# Side-chain swaps in a minibinder against purine-nucleoside phosphorylase

The binder covered a helical surface of purine-nucleoside phosphorylase, where aspartates and an arginine lay beside a nonpolar stretch of leucine, alanine and methionine. It was a 65-residue minibinder that met this surface with its second and third helices.

Target sequence: MKKVLVSSCLLGCKVRYNAGALNLPAPALEWLETHVELVAFCPEVAAGLPTPRPPAEIRSASGQDVLAGRDRVMDISGQDVTDAFLDGARQALARCMAEGIRHAILTESSPSCGSSSIYDGTFSGIRKAGMGVTAALLSANGIRVYSQHELDRLIRELG

Starting binder sequence: GRMTFEELKELHAKGPPEDGKEFAAFIRLVNEVMRNSSPEERARFVALKDAAFTSFLEAYRRRNQ

Predicted complex (target, then binder):
């Protein structure tokens, strides 16, 4: 049975910065639970960040730029949390490699897990095209990344 | 009784982590030691984590060629 990494908040875990959770749509979750082994992971918690915590955004560009050392992750209080985000991303990849995981469902628009959009670094609710730090690292290392909005595509590829 | 940065550095030099479980375990150990270090010292712990990740990726890629 294939294993799929899933952002913990998408399985109802209250681990988001605001201590909230998200959930996958019920039909997709039912299919996944019967066809794959879901492996819950939260990069920010794995990095030791508290719940709740100040919200964070990539400062200027993208998760790829953070991985390259050209950009930072800042929280709303002005603290540089880049090391924690790198730490979580690296642990996510290490978990995938340890368990033979090739597919990940990551929370969209998160500074760690966003796969097609991220916030723009102004803490104003403005989104732009881009990847979070974890999404970028996993994608660069051959892990196929899907948001909670792309489960039809994932199910077709696994089926 | 707690490990020092120099002991972590030697542990890495003797046996860099080669799989994801070893890597995750090493990162947890470094973070434990770093939590009790001064802000001035944290840059070298970050550099050690970078080196461990590089070693891990190189080992993984060799096994999967």
């Amino acid at each position: 049975m294939k294993k799929v990494l899933v952002s913990s908040c998408l399985l109802g875990c209250k681990v988001r910065y605001n201590a909230g959770a998200l959930n996958l749509p019920a039909p997709a979750l039912e299919w996944l639970e019967t066809h794959v082994e879901l492996v819950a992971f939260c990069p920010e918690v794995a990095a030791g960040l508290p719940t709740p915590r100040p919200p964070a955004e990539i400062r200027s560009a993208s998760g790829q730029d953070v991985l390259a050392g050209r950009d930072r992750v800042m929280d709303i209080s002005g603290q540089d949390v880049t090391d924690a985000f790198l730490d979580g991303a690296r642990q996510a990849l290490a978990r995938c490699m340890a368990e033979g995981i090739r597919h990940a469902i990551l929370t969209e628009s998160s500074p760690s897990c966003g796969s097609s959009s991220i916030y723009d670094g102004t803490f104003s609710g403005i989104r732009k095209a881009g990847m979070g730090v974890t999404a970028a690292l996993l994608s660069a290392n051959g892990i196929r990344v899907y948001s909670q909005h792309e489960l039809d595509r994932l199910i077709r590829e696994l089926g | 009784g707690r490990m020092t940065f120099e002991e972590l550095k030697e542990l890495h030099a003797k046996g860099p982590p080669e799989d994801g479980k070893e890597f995750a375990a090493f990162i947890r150990l470094v973070n434990e030691v770093m939590r009790n270090s001064s802000p001035e010292e944290r840059a070298r712990f970050v550099a050690l984590k970078d080196a461990a990740f590089t070693s891990f990726l190189e080992a993984y890629r060799r096994r999967n060629q």

At the outset, helix 2 of the binder rested F23 against target R90 and A94, and its N31 formed a hydrogen bond with target D87. On helix 3, K49 made salt bridges with target D83 and D87, and D50 made one with target R90. Binder F53 lay against target R90, L93 and L137, binder F56 against target A94 and M97, and binder L57 and Y60 against that same methionine. Binder R61 formed a hydrogen bond with target N141.

Structures and outcomes were computed rather than measured, with each effect drawn from a comparison of predicted interfaces. Every candidate carried swaps in the binder and was judged against the working design, the best one up to that point.

## Helix 2 and the adjoining face of helix 3

The first candidate combined F23→Y, I27→V and V33→A, and its predicted effect was positive. Binder Y23 kept the ring's contacts with target R90 and A94, V27 only grazed target D87 and Q91, as isoleucine had, and position 33 had no lasting target contact in either form. These contacts did not explain the gain, and no single swap could be credited. All three entered the working design.

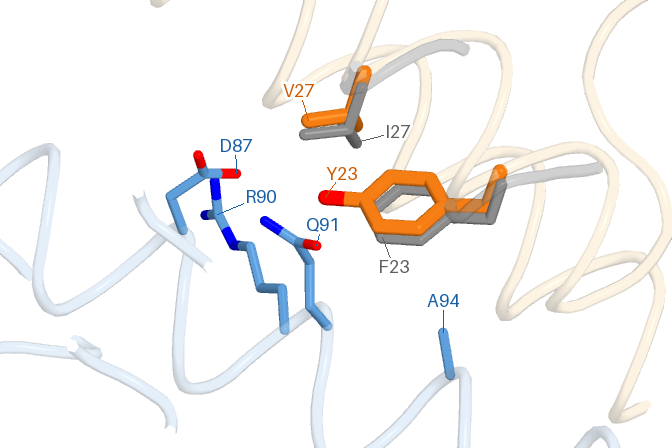
F23→Y and I27→V are shown with target D87, R90, Q91 and A94, with old side chains in gray, new ones in orange and target residues in blue. These views use one predicted model apiece and draw its polar contacts as dashes; the text counts only contacts that most of the models share.

With Y23→W, V46→N and F56→W, predicted affinity was far lower. Binder Y23 and F56 had both leaned on target A94, and binder V46 on target D83, but the variant could not be placed reliably. The larger tryptophan rings may have crowded the interface, although their effect was inseparable from that of the asparagine.

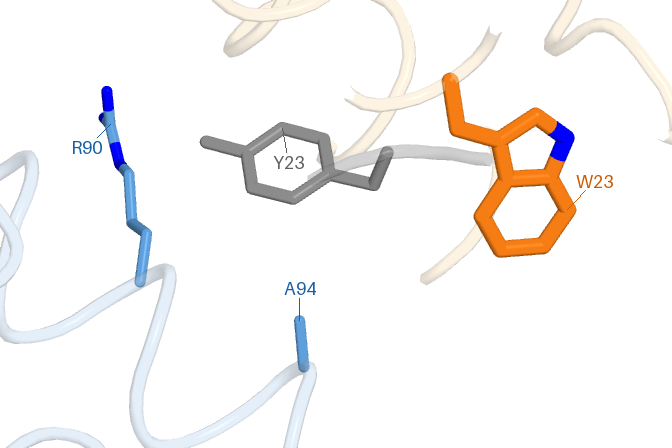
Y23→W is overlaid on the earlier pose beside target R90 and A94.

The charge reversal K21→E, on helix 2, ranked worse. The lysine had brushed target A98, whereas the glutamate made no persistent contact. So faint a contact offered little explanation for the loss, and lysine was retained.

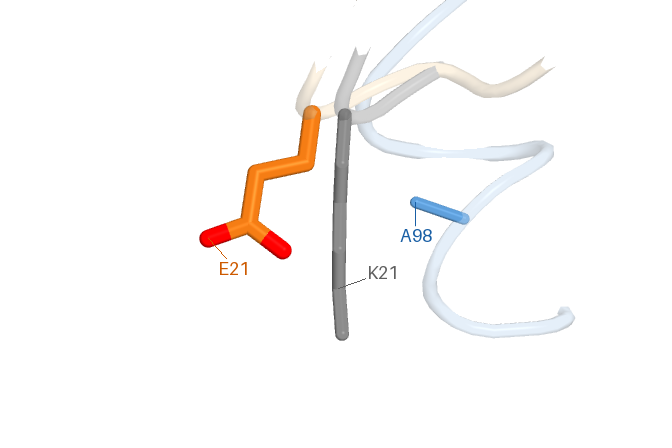
K21→E is shown near target A98.

A candidate carrying D50→Q, F56→I and Y60→A was predicted to bind much more weakly. It gave up the charge that had paired with target R90 and both aromatic rings beside target M97, and no dependable binding geometry emerged. Any of these losses could have contributed.

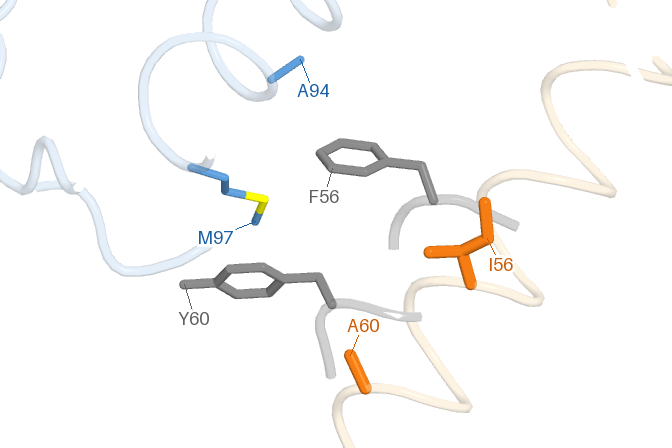
F56→I and Y60→A are superimposed on the earlier pose with target A94 and M97.

F53→I alone had a strongly negative predicted effect. The helix 3 phenylalanine had spanned target R90, L93 and L137, and with isoleucine the binder's position became uncertain. Since both side chains are hydrophobic, the site appeared to depend on the reach or flat shape of the ring.

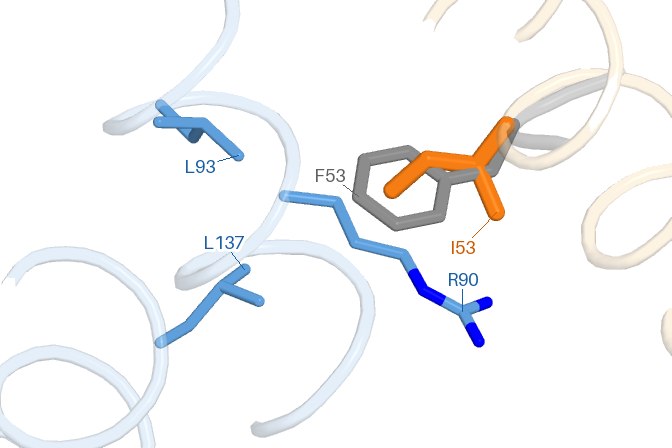
F53→I is drawn on the earlier pose among target R90, L93 and L137.

V27→T left predicted affinity essentially unchanged. Threonine resembles valine in size and branching, and it skimmed target D87 and Q91 in the same way. Its hydroxyl brought no evident benefit, so valine stayed.

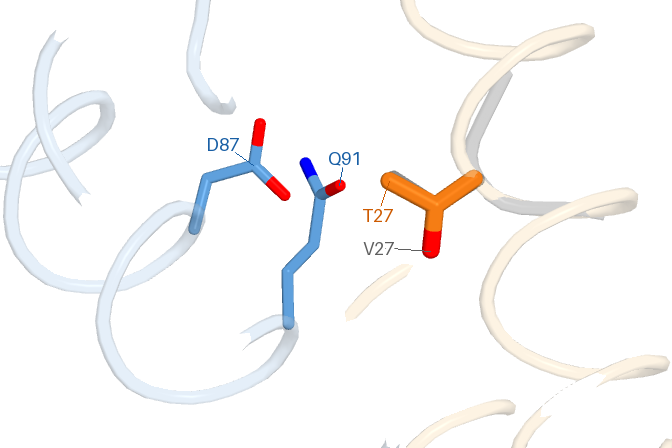
V27→T is shown alongside target D87 and Q91.

## The surface around target R90, L93 and M97

The combination of V46→A, D50→P and F56→Y ranked far worse. These helix 3 positions had contacted target D83, R90 and the A94–M97 patch, respectively, and the variant had no trustworthy placement. Proline cannot form the salt bridge and tends to disrupt helices, which made it a plausible cause, though the other swaps could also have mattered.

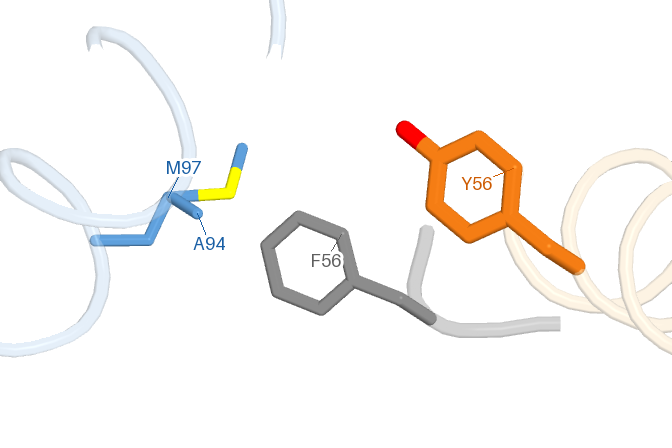
F56→Y is overlaid on the earlier pose next to target A94 and M97.

For D50→G, F53→R and R61→L, the predicted effect was strongly negative. Binder R61 had by then only a glancing contact with target N141, but binder D50 and F53 both engaged target R90. Removing the acid and putting a positive charge in place of the ring may have turned attraction into repulsion. The modelled complex was too uncertain to confirm this.

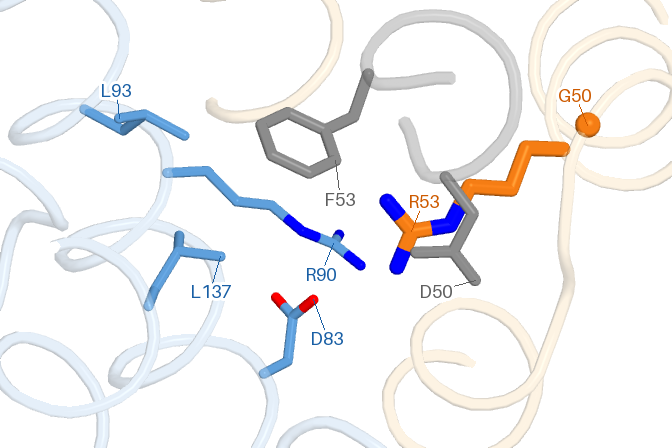
F53→R and D50→G are set on the earlier pose with target D83, R90, L93 and L137.

Y23→M, M34→I and L57→F together gave much lower predicted affinity. Previously, binder Y23 had covered target R90 and A94, M34 had just reached target D83, and L57 had rested on target M97. The new contacts could not be established, leaving both the loss of a ring at position 23 and added bulk at position 57 as possible causes.

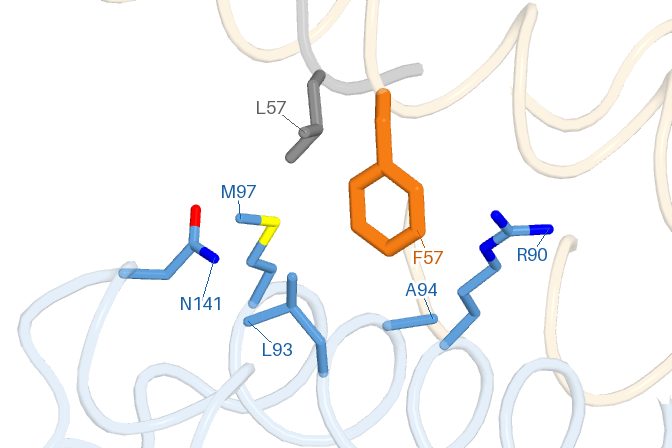
L57→F is shown with target R90, L93, A94, M97 and N141.

The candidate bearing only L57→M was predicted to bind more tightly. Where leucine had contacted target M97, methionine reached both M97 and L93. Its longer, unbranched side chain probably followed this nonpolar surface more closely, with a flexibility that the earlier phenylalanine lacked. The swap was carried forward.

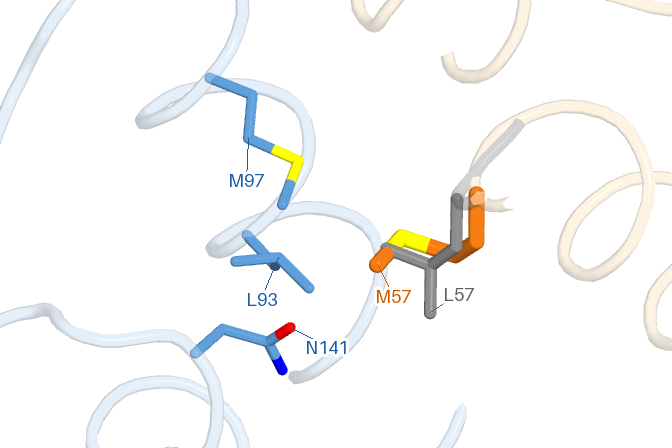
L57→M is shown beside target L93, M97 and N141.

Predicted affinity was far lower after F56→S. The phenylalanine had covered target A94 and M97, and without it no well-defined complex was obtained. A small polar serine presumably left that patch exposed. This swap showed that position 56 mattered in its own right, which the earlier combinations could not establish.

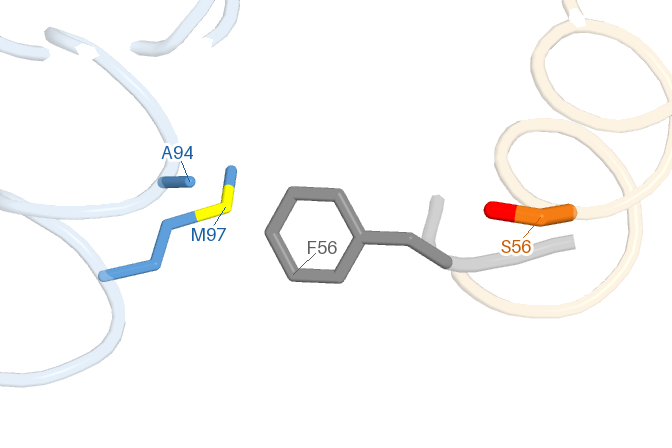
F56→S is superimposed on the earlier pose at target A94 and M97.

The candidate with K49→G, F53→Y and F56→M ranked much worse. In the working design, binder K49 paired with target D83 and D87, F53 lay on target R90 and L93, and F56 on target A94 and M97. The variant's placement was unresolved, and because charged and nonpolar contacts were altered together, the loss could not be assigned to one swap.

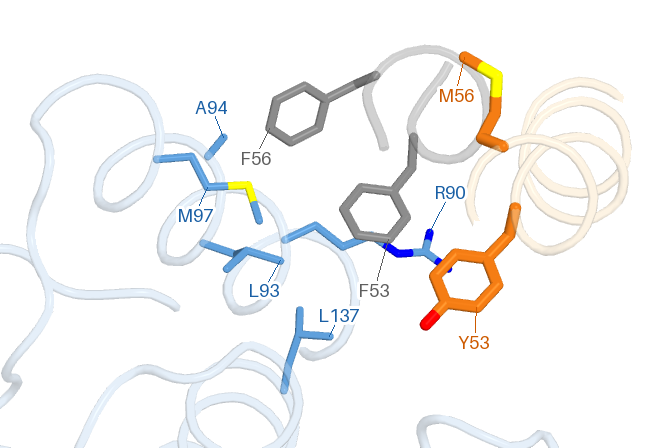
F53→Y and F56→M are drawn on the earlier pose with target R90, L93, A94, M97 and L137.

When V27→N, N31→H and F53→L were combined, the binder was predicted to bind far more weakly. It left its contacts around target D87 and R90 and was modelled in a different pose. Binder N27 formed a hydrogen bond to the backbone of target L38, while binder H31 lay against target M1 and bonded to the backbone of target E33 and V36. Binder L53 met target A28, W31 and I155. These new contacts more likely reflected a poor fit at the original site than a useful alternative.

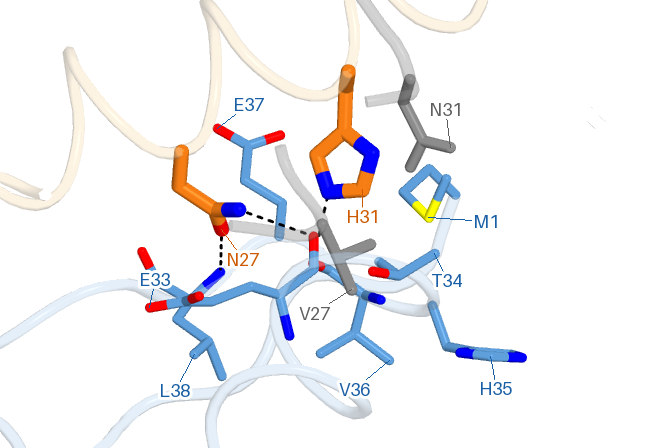
N31→H and V27→N are shown near target M1, E33, V36 and L38, with the old binder laid onto the new pose.

## The interface margins and helix 1

A24→L, on helix 2, resulted in higher predicted affinity. Alanine had made no sustained contact, but leucine reached target Q91, A94 and R95. Elsewhere, binder V27 settled against target Q91, and binder K49 against target D87. The larger side chain probably filled unused space against the target's alanine and the hydrocarbon portions of its glutamine and arginine. L24 joined the working design.

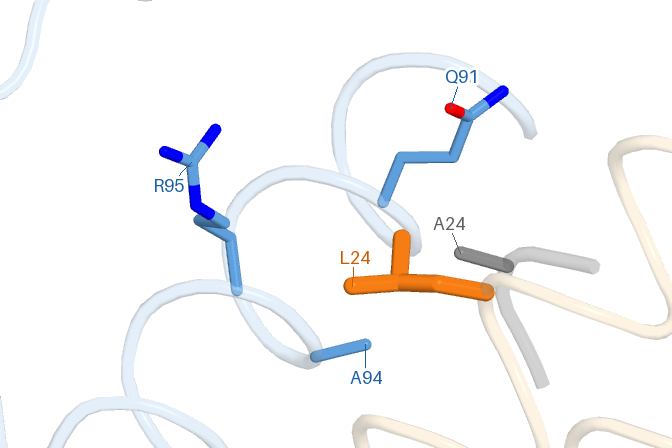
A24→L is shown with target Q91, A94 and R95.

The predicted effect of E10→D was neutral. Neither acid at this helix 1 position held a contact with the target, consistent with little consequence from shortening the side chain while keeping its charge. The swap was not adopted.

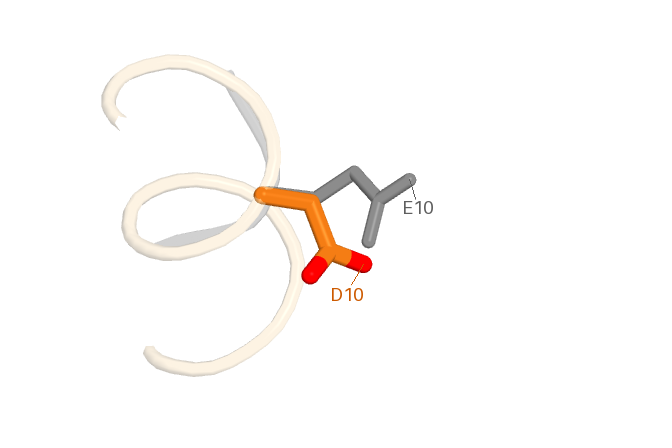
E10→D is shown with no target residue close enough to be drawn.

With L24→Y, the candidate ranked far worse. Tyrosine kept the contact with target Q91 but lost those with A94 and R95. Taken with alanine and leucine, this suggested that shape mattered as well as size: alanine seemed too short, and the rigid ring seemed unable to sit where leucine did.

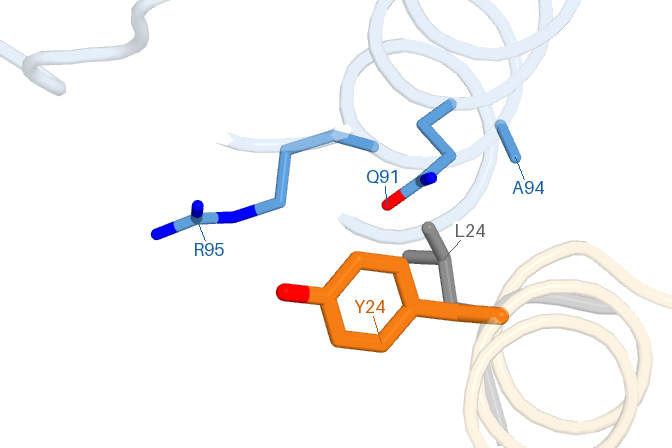
L24→Y is shown against target Q91, A94 and R95.

K21→E, tried again in a working design that now held L24 and M57, ranked about the same. This time both lysine and glutamate lightly touched target A98. The earlier penalty therefore did not appear to reflect a general need for positive charge here. Lysine remained in place.

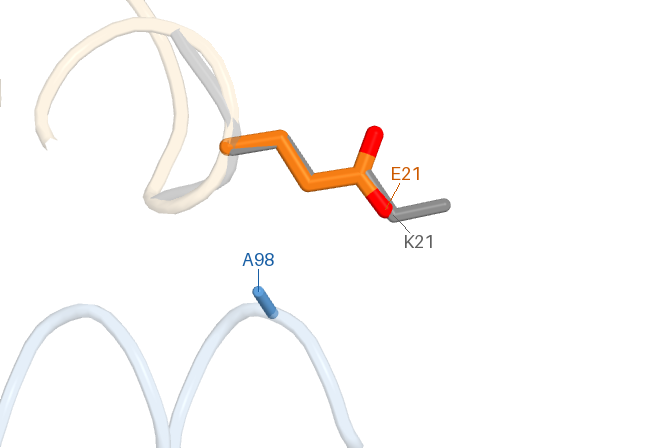
K21→E is drawn next to target A98.

E22→Q made no appreciable difference to predicted affinity. This helix 2 position had no stable target contact before or after, so its charge seemed to matter little at the interface. The working design kept glutamate.

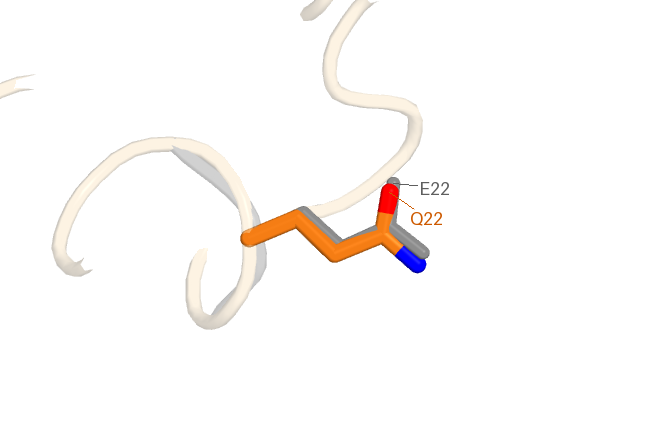
E22→Q is shown without target residues, none being near enough to draw.

The K49→N candidate was predicted to bind much more weakly. The helix 3 lysine had lain against target D87 and formed a salt bridge with it, whereas the variant could not be located on the target with any certainty. Shorter and uncharged, asparagine probably replaced neither interaction.

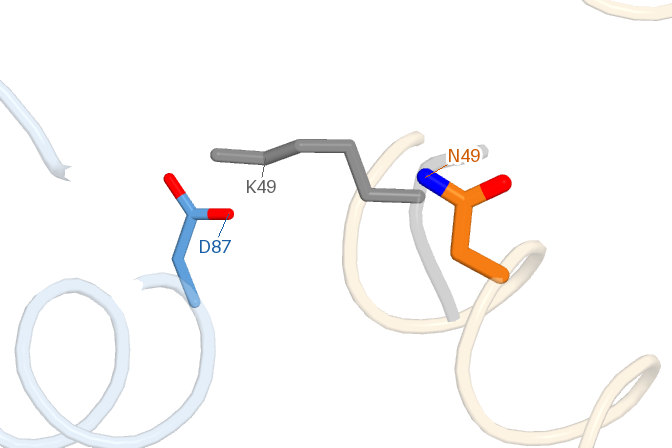
K49→N is overlaid on the earlier pose beside target D87.

## The interface as a whole

The best design carried F23→Y, A24→L, I27→V, V33→A and L57→M. It ranked far better than the starting binder, and its interface was predicted with confidence.

Final binder sequence: GRMTFEELKELHAKGPPEDGKEYLAFVRLVNEAMRNSSPEERARFVALKDAAFTSFMEAYRRRNQ

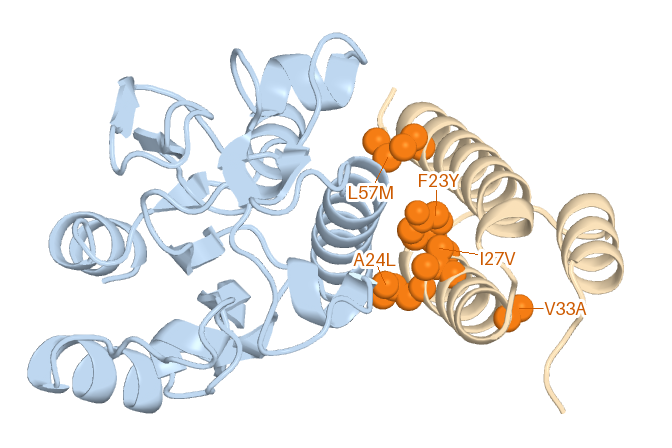
The whole final complex is shown with the target in pale blue, the binder in pale orange and side chains that differ from the start as orange spheres.

The predictions favored a binder that covered the target's nonpolar patch with closely fitting side chains. At the center were binder F53, against target R90 and L93, and binder F56, against target A94 and M97. Coverage was extended by a flexible methionine at position 57, reaching target L93 and M97, and a medium-sized aliphatic leucine at position 24, reaching target Q91, A94 and R95. Binder Y23, V27, V46 and Y60 completed the contact surface, although only position 27 among these was tested alone, and it tolerated threonine.

At the charged end of the site, the predictions favored a long, positive side chain at binder position 49, facing target D87. Binder N31 kept its hydrogen bond to that aspartate, and binder D50 its salt bridge with target R90, but neither contribution was isolated. The clearest changes to avoid were replacing the ring at 53 with isoleucine or the ring at 56 with serine, enlarging L24 to tyrosine, and exchanging K49 for a short neutral residue. Conservative swaps away from the interface offered no predicted gain.